# A minibinder against endoribonuclease L-PSP

The target is endoribonuclease L-PSP, or one domain of it: MERTAVNPWDWSIKLGYNQAETIGGTTRQVVCAGQTAMDEEGNPQHPGDMRAQISLALDNLEAVLKAAEMDLSNVIKLGVYATDVDEALKNFDLMGMRFGQHQVAPPMTLLGVTRLAIPGLLFEIEATAAA

The starting design is a minibinder of 67 residues: GFDNFYDLRMRIASLDAEEFLEFARELREELLEELEEDPDNERARSMLYFIENNAARAAKRLAEEQQ

Modelled complex:
């Protein structure tokens, strides 16, 4: 898989994501459902704790990717949704660490939402991945 | 230093690429000193990963623009 950063301007690079990426030479894609702070039995965890919810949501994303024989280095697009964007951003070092350890900065959209589908959830991340 | 990632992003948001690279160099030195004194400081380690990776990408982009 070839991936090339595309930035008509550079302001997002210092914030940890590219404006776009061209993707070529792929053999398969994995389109993930949004991941949240749910345990393996489908119960929400860490009420009121944005940092713990981001951490668990990322663990769940990595577990889904691993089941598809991929990891975070394969992620080509992120959608991120939070009930409190400022609180999520206070803890975005977790995002930078996980994706930075794989040396990727996929294009990303971050939106504030009134609520997530299951009460108590604060943070949701969805990925498209390729190999 | 910075207490949280939101304050760091607010500081960075106003910087152009060259200003960011200088800021990143200075912050990297501060974070390395913090980690030398307390290797278990996970927030400092996470910020170090963030600043190093983003500075590397910004520097690469700046070099490409100067060709």
């Amino acid at each position: 898989m070839e991936r090339t950063a595309v930035n008509p301007w550079d302001w997002s690079i210092k914030l940890g994501y590219n404006q776009a990426e061209t993707i070529g030479g792929t053999t398969r894609q994995v389109v993930c459902a949004g991941q949240t702070a749910m345990d393996e039995e489908g119960n929400p965890q860490h009420p009121g704790d944005m940092r713990a919810q981001i951490s668990l949501a990322l663990d769940n994303l990595e577990a889904v990717l691993k089941a598809a024989e991929m990891d975070l280095s394969n992620v080509i697009k992120l959608g991120v949704y939070a009930t409190d964007v400022d609180e999520a951003l206070k803890n975005f070092d977790l995002m930078g660490m996980r994706f930075g350890q794989h040396q990727v900065a996929p294009p990303m959209t971050l939106l504030g939402v009134t609520r997530l589908a299951i009460p108590g959830l604060l943070f949701e991340i969805e990925a498209t991945a390729a190999a | 230093g910075f207490d949280n990632f939101y304050d760091l992003r607010m500081r960075i948001a106003s910087l152009d690429a060259e200003e960011f690279l200088e800021f990143a160099r200075e912050l990297r030195e501060e974070l390395l000193e913090e980690l030398e004194e307390d290797p278990d400081n996970e927030r400092a380690r996470s910020m170090l990963y963030f600043i190093e990776n983003n500075a590397a990408r910004a520097a690469k982009r700046l070099a490409e623009e100067q060709q």

The binder has three helices. Helix 1 lies against target L89 through D93 and reaches target K14 and L15, while helix 2 touches K14. Helix 3 runs from target D93 and M97, past A105, to N7 and D10.

Every structure and every effect on binding here comes from computation, not experiment. Each trial mutates the parent, meaning the best binder so far, and is compared with it.

## The aromatic contacts and the far end of helix 3

Trial 1. Binder F5 packs on target F92 and D93 and shares a backbone hydrogen bond with K90. Binder N54 packs on target K14 and bonds to its backbone. Is the F5→W + N54→M variant predicted to bind more tightly than the parent?

Result: No, less tightly. No reliable pose emerges, so its contacts are unknown. Tryptophan adds bulk and methionine lacks asparagine's hydrogen-bonding amide, and either could matter.

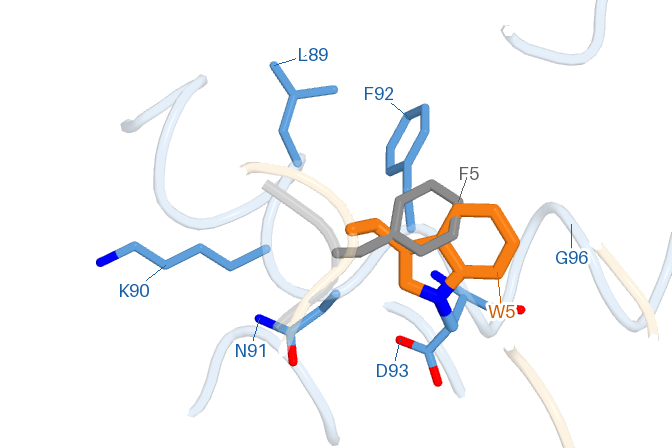
F5→W beside target L89 through D93, with the old side chain gray, the new one orange and target residues blue. Each close-up shows one of several predicted models, with close polar atoms joined by dashes; only those that persist from model to model count as bonds in the text.

Trial 2. Binder N54 bonds to the backbone of target K14. Binder R61 bonds to the backbone of target N7 and packs on N7, D10 and I13. Is predicted binding lost with N54→D + R61→Q?

Result: Yes, it declines sharply, and the placement is uncertain. Aspartate cannot donate a hydrogen bond, and glutamine removes a positive charge near acidic target D10. Both are plausible costs.

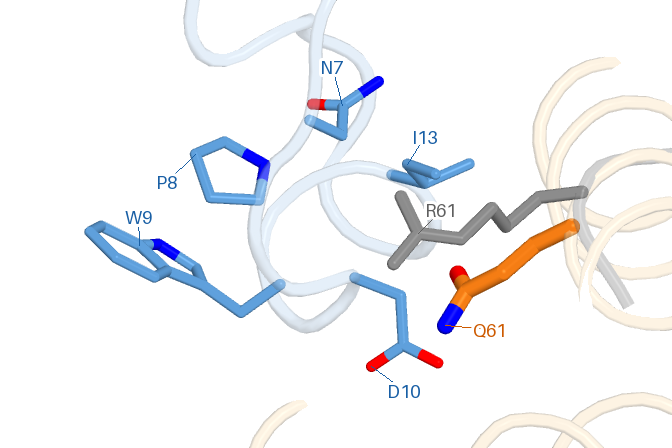
R61→Q, laid onto the parent's pose, near target N7, D10 and I13.

Trial 3. Binder F5 rests on target F92 and D93, binder F20 on target K14, and binder R61 on target N7, D10 and I13. Does F5→W + F20→M + R61→N improve predicted binding?

Result: No, it falls steeply. With three separate patches altered and no trustworthy pose, the cause cannot be located.

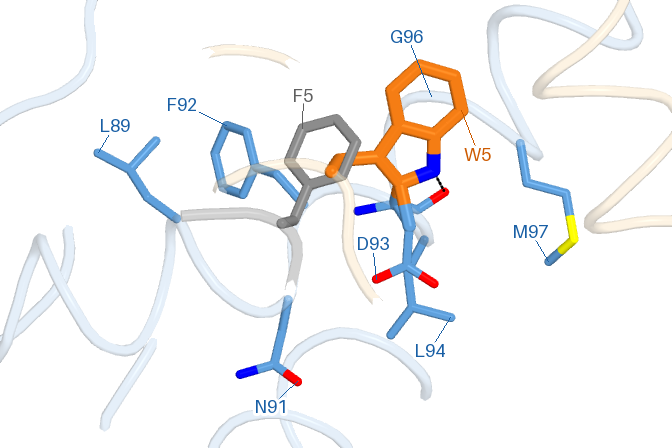
F5→W among target L89, F92, D93 and M97.

Trial 4. Binder F20 packs on target K14, and binder E65 sits near the like charge of target D10. Should F20→I + E65→L bind more tightly in the model?

Result: No, far less tightly, with no dependable pose. Removing a repulsion ought to help, but perhaps isoleucine is a poor substitute for a flat ring against lysine's carbon chain.

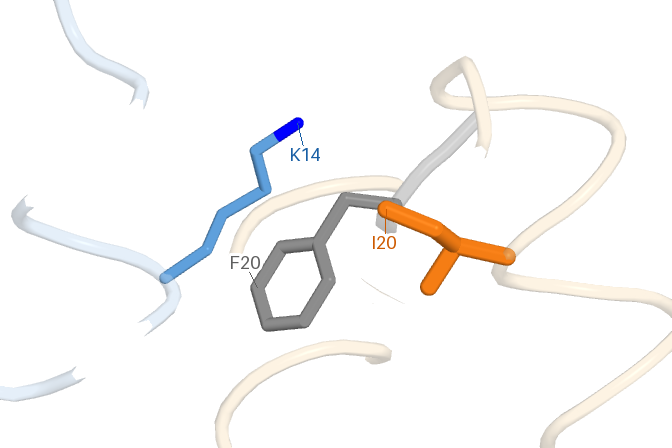
F20→I next to target K14.

Trial 5. Binder R57 packs on target A105, and binder E65 is close to target D10. Does R57→F + E65→H cost predicted binding?

Result: Yes, binding declines and the pose is unresolved. Again, removing the acid is not enough. A rigid ring at 57 may fit less well than a flexible polar chain.

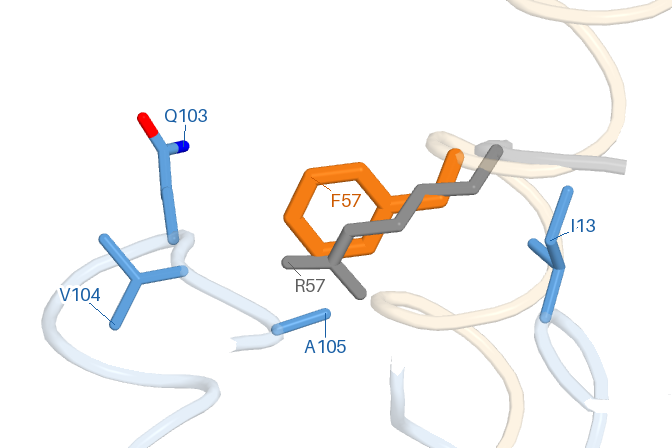
R57→F near target I13, Q103, V104 and A105.

## Around target N7, K14 and D93

Trial 6. Binder I12 packs on target K14 and L15, while binder R61 bonds to the backbone of target N7 and packs on N7, D10 and I13. Does the I12→L + R61→H version have improved predicted binding?

Result: No, it is on a par, and the parent stays. Binder L12 touches only target K14, and binder H61 keeps just the packing on target N7 and I13. Binder N54 loses its hydrogen bond, but binder R57 now bonds to target N18 and the I13 backbone, which may compensate.

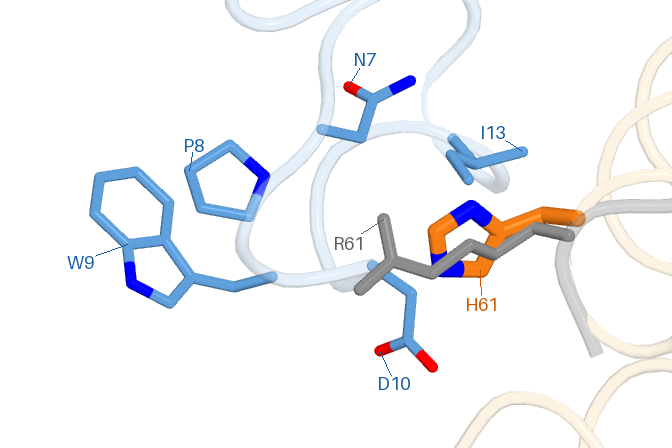
R61→H beside target N7, D10 and I13.

Trial 7. Binder R9 packs on target L15 and L89, binder A58 grazes target I13, and binder R61 reaches target N7 and D10. Is R9→K + A58→G + R61→Q expected to bind more tightly?

Result: No, less tightly, and its position is uncertain. Glycine may loosen helix 3, while glutamine gives up arginine's reach and charge.

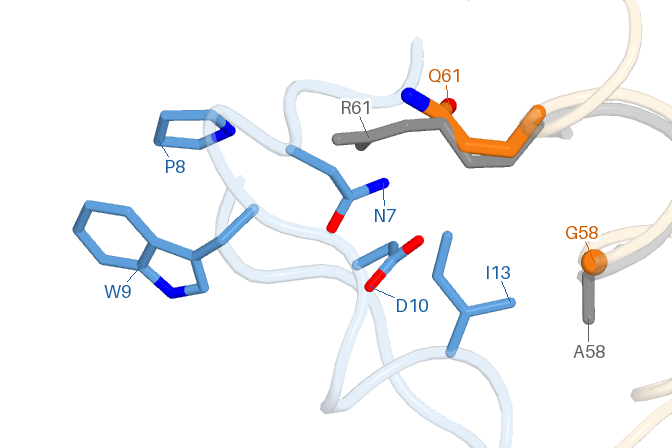
R61→Q and A58→G near target N7, D10 and I13.

Trial 8. Binder F5 lies on target F92 and D93, and binder R61 bonds to the backbone of target N7. Is modelled binding lost with F5→K + R61→K?

Result: Yes, it drops heavily, leaving no credible pose. Lysine at 5 replaces a hydrophobic ring with a charge. At 61 it keeps the charge but lacks arginine's broad hydrogen-bonding head.

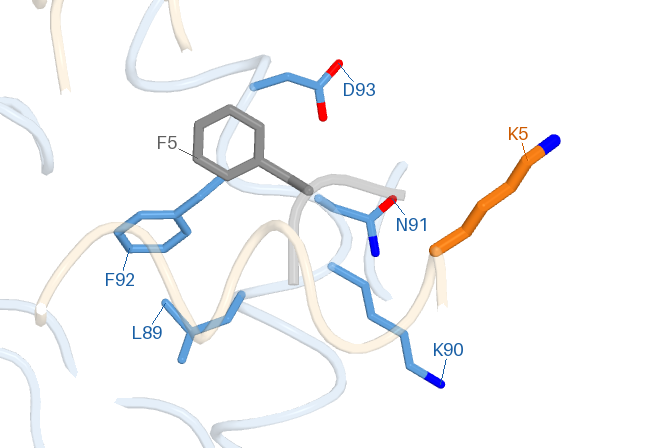
F5→K, laid onto the parent's pose, beside target L89 through D93.

Trial 9. Binder F5 packs on target F92 and D93, and binder R57 on target A105. Does predicted binding improve with F5→M + R57→Y?

Result: No, it declines greatly, and the model cannot place the binder with confidence. Methionine is hydrophobic but may miss phenylalanine's shape, and a ring at 57 is again a suspect.

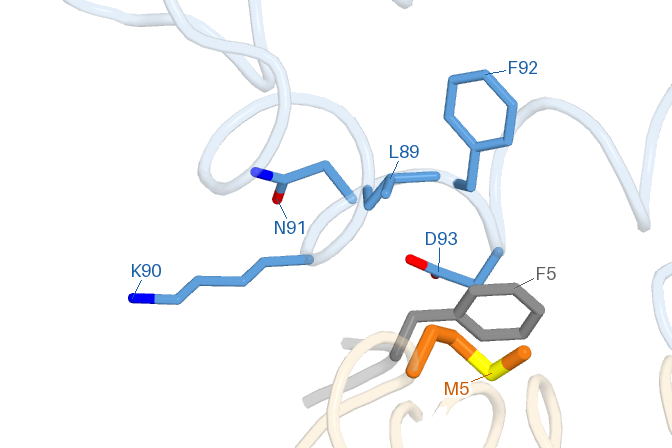
F5→M beside target K90, F92 and D93.

Trial 10. Binder I12 contacts target K14 and L15, binder S46 contacts target D93 and M97, and binder R61 contacts target N7, D10 and I13. Is I12→P + S46→G + R61→Q predicted to bind more tightly than the parent?

Result: No, much less tightly, without a settled pose. Proline lacks the backbone NH that a helix needs and may distort helix 1, though the other mutations could contribute.

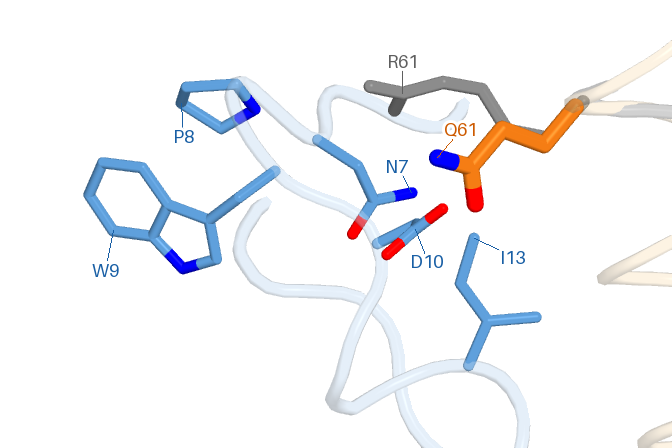
R61→Q, laid onto the parent's pose, facing target N7 through D10 and I13.

Trial 11. Binder F5 packs on target F92 and D93, and binder A13 only brushes target K14. Is predicted binding lost with F5→N + A13→R?

Result: Yes, it declines, and no clear pose is found. Asparagine probably covers target F92 poorly, and arginine brings a like charge toward target K14.

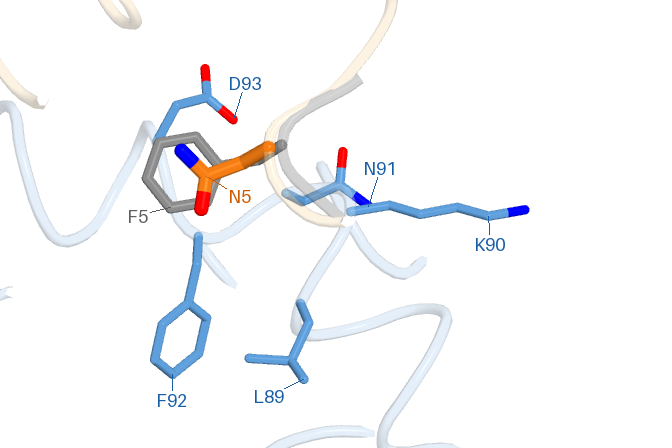
F5→N near target K90, F92 and D93.

## Helix 1 and the middle of helix 3

Trial 12. Binder R9 packs on target L15 and L89, and binder S46 on target D93 and M97. Does the R9→A + S46→V version have improved binding in the model?

Result: No, binding declines. Binder A9 hardly reaches target L15, although binder F5 picks up target L89. Binder V46 keeps serine's partners. Lost packing at 9 or crowding at 46 could be responsible.

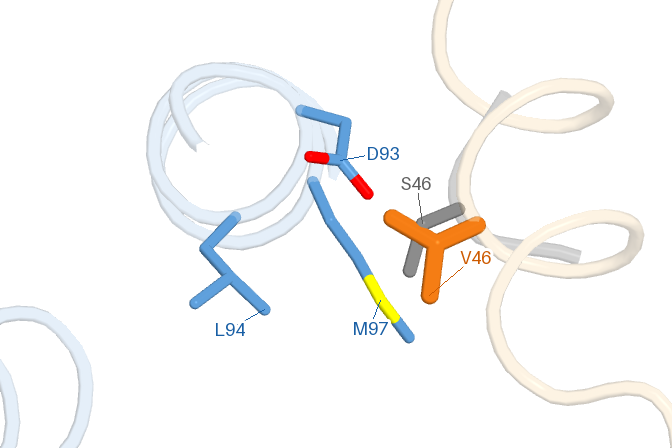
S46→V against target D93, L94 and M97.

Trial 13. Binder S46 rests on target D93 and M97, and binder N54 bonds to the backbone of target K14. Is S46→K + N54→W expected to bind more tightly?

Result: No, far less tightly, and the pose is unreliable. Lysine could in principle pair with target D93, but both replacements are large and may prop helix 3 off the surface.

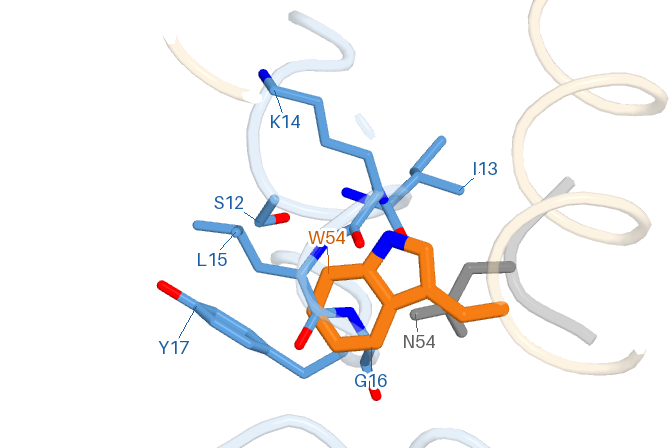
N54→W, laid onto the parent's pose, beside target S12 through Y17.

Trial 14. Binder Y6 packs on target L89 and K90, and binder R9 on target L15 and L89. Is predicted binding lost with Y6→L + R9→L?

Result: No, it is gained, and this variant becomes the parent. Binder L6 keeps tyrosine's partners, adds target D86 and forms a backbone hydrogen bond with L89. Binder L9 packs on target L89, and binder R43 gains a bond to target N91. The leucines probably suit the hydrophobic surface at target L89, though their shares cannot be separated.

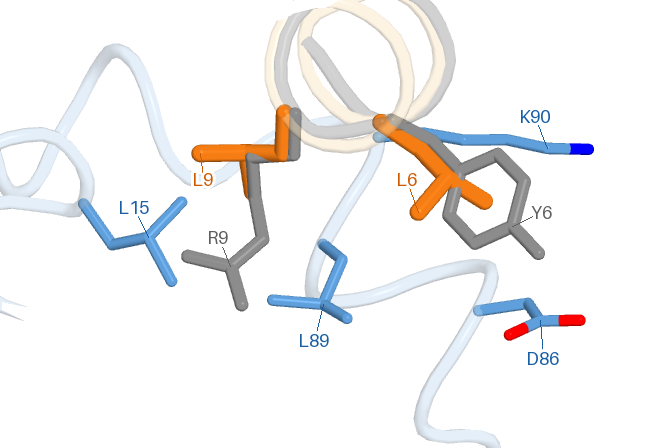
Y6→L and R9→L near target L15, D86, L89 and K90.

Trial 15. Binder I12 starts out packed on target K14 and L15, and binder S46 on target D93 and M97. Does I12→V + S46→G improve predicted binding?

Result: Yes, greatly, and both mutations carry forward. Binder V12 packs on target K14, while binder G46 just skims target D93, G96 and M97. Binder R43 now packs on target D93, and binder R57 bonds to the backbone of target Q103. Smaller residues may let the helices settle closer. G46 also appeared in trial 10, where its companions may have masked any benefit.

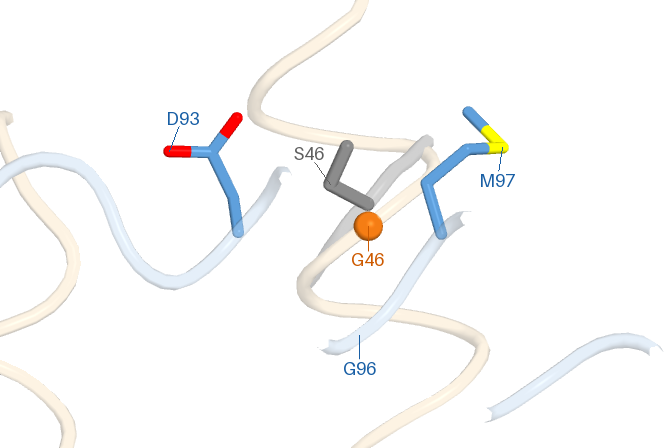
S46→G opposite target D93, G96 and M97.

Trial 16. Binder L6 packs on target D86, L89 and K90 and has a backbone bond to L89. Binder M47 is at the edge of contact with target D93. Is L6→V + M47→I predicted to bind more tightly?

Result: No, much less tightly. Binder V6 loses target D86 and the backbone bond, while binder I47 remains marginal. Binder L9 leaves target L89, and binder R43 loses its bond to target N91. Valine may be too short, and both replacements branch close to the backbone, which helices tend to dislike.

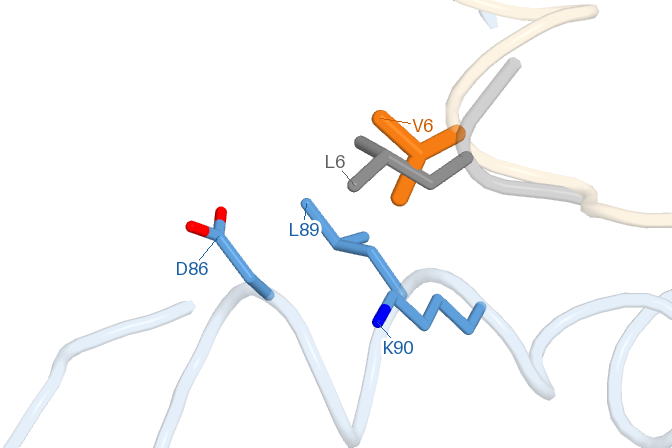
L6→V beside target D86, L89 and K90.

Trial 17. Binder V12 and F20 both pack on target K14, and binder F50 on target L15. Does V12→T + F20→N + F50→L cost predicted binding?

Result: Yes, a great deal. Binder T12 scarcely meets target K14, binder N20 still packs on it, and binder L50 shifts to target G96. Binder F5 loses its backbone bond to target K90 and its packing on D93. Thinning the hydrophobic cover of target K14 and L15 seems to unsettle helix 1.

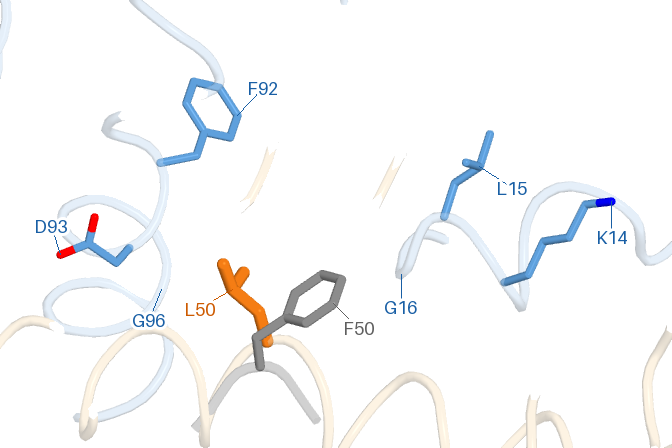
F50→L among target K14, L15, F92 and G96.

## Along helix 3

Trial 18. Binder N54 bonds to the backbone of target K14, binder R57 bonds to that of target Q103 and packs on A105, and binder A58 grazes target I13. Does the N54→S + R57→Q + A58→M version have improved predicted binding?

Result: Yes, binding improves, and it becomes the parent. Binder S54 bonds to the backbone of target I13, binder Q57 keeps only target A105, and binder M58 packs on target D10, I13 and K14. Binder V12 and A13 gain backbone bonds to target K14, although binder L9 leaves target L89 and binder N53 loses its bond to target G100. Methionine plausibly fills space that alanine left open, but no mutation is tested alone.

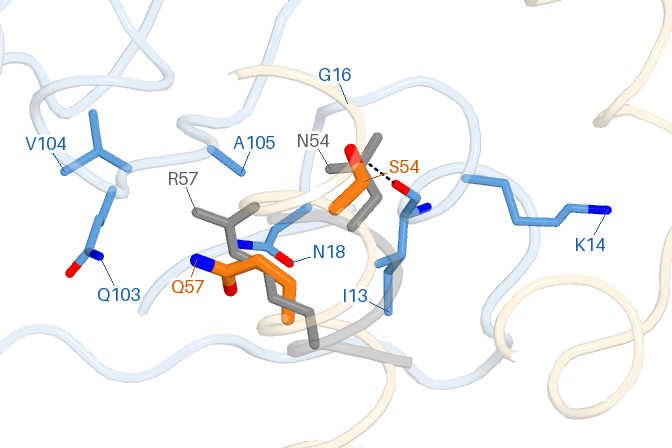
R57→Q and N54→S near target I13, K14, Q103 and A105.

Trial 19. Binder F20 packs on target K14. Binder R43 forms a salt bridge with target D93 and bonds to N91 and the K90 backbone, despite lying near positive R51. Binder G46 skims target D93, G96 and M97. Is F20→E + R43→E + G46→E expected to bind more tightly?

Result: No, far less tightly. Binder E20 still packs on target K14. Binder E46 forms a salt bridge with target R51, but binder E42 loses its own. E43 forfeits arginine's bonds, and both it and E46 put negative charge beside target D93, a likely source of repulsion.

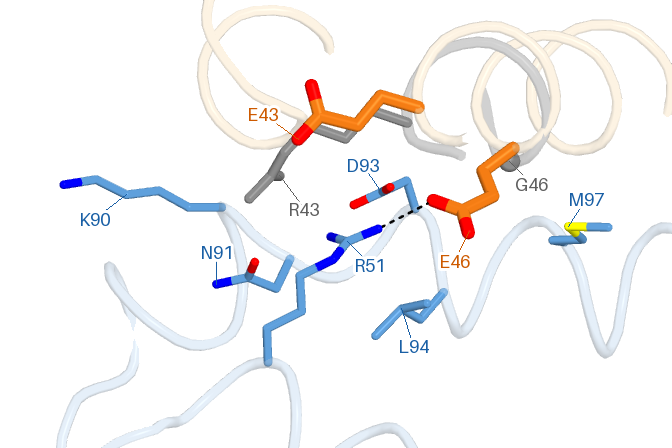
R43→E and G46→E near target R51, N91, D93 and M97.

## What the target wants

The best design comes from trial 18 and carries Y6→L + R9→L + I12→V + S46→G + N54→S + R57→Q + A58→M. It has a confidently modelled interface and is predicted to bind far better than the start.

Its sequence is: GFDNFLDLLMRVASLDAEEFLEFARELREELLEELEEDPDNERARGMLYFIENSAAQMAKRLAEEQQ

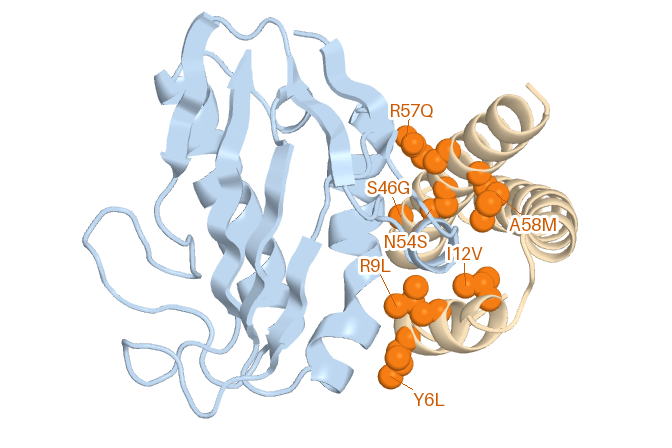
The final complex, with the target pale blue, the binder pale orange and the side chains that differ from the start as orange spheres.

Mutations always come in groups, so preferences at single positions are inferences. On helix 1, the predictions favor phenylalanine at 5 against target F92, and leucines at 6 and 9 toward target L89 and L15. Around target K14 and L15, they favor valine at 12 and aromatic rings at 20 and 50.

On helix 3, they favor arginine at 43 to pair with target D93, and glycine at 46, where space looks tight. Further along, they favor a small hydrogen-bond donor at 54, a flexible polar residue at 57 and methionine at 58 over target I13. Arginine at 61 bonds to the backbone of target N7 and P8 and forms a salt bridge with D10. Histidine is its only replacement seen without a predicted loss.

The predictions argue against replacing binder F5 or F20, shortening binder L6, placing proline in helix 1, adding bulk at 46 or 54, putting rings at 57, and setting acidic side chains beside target D93.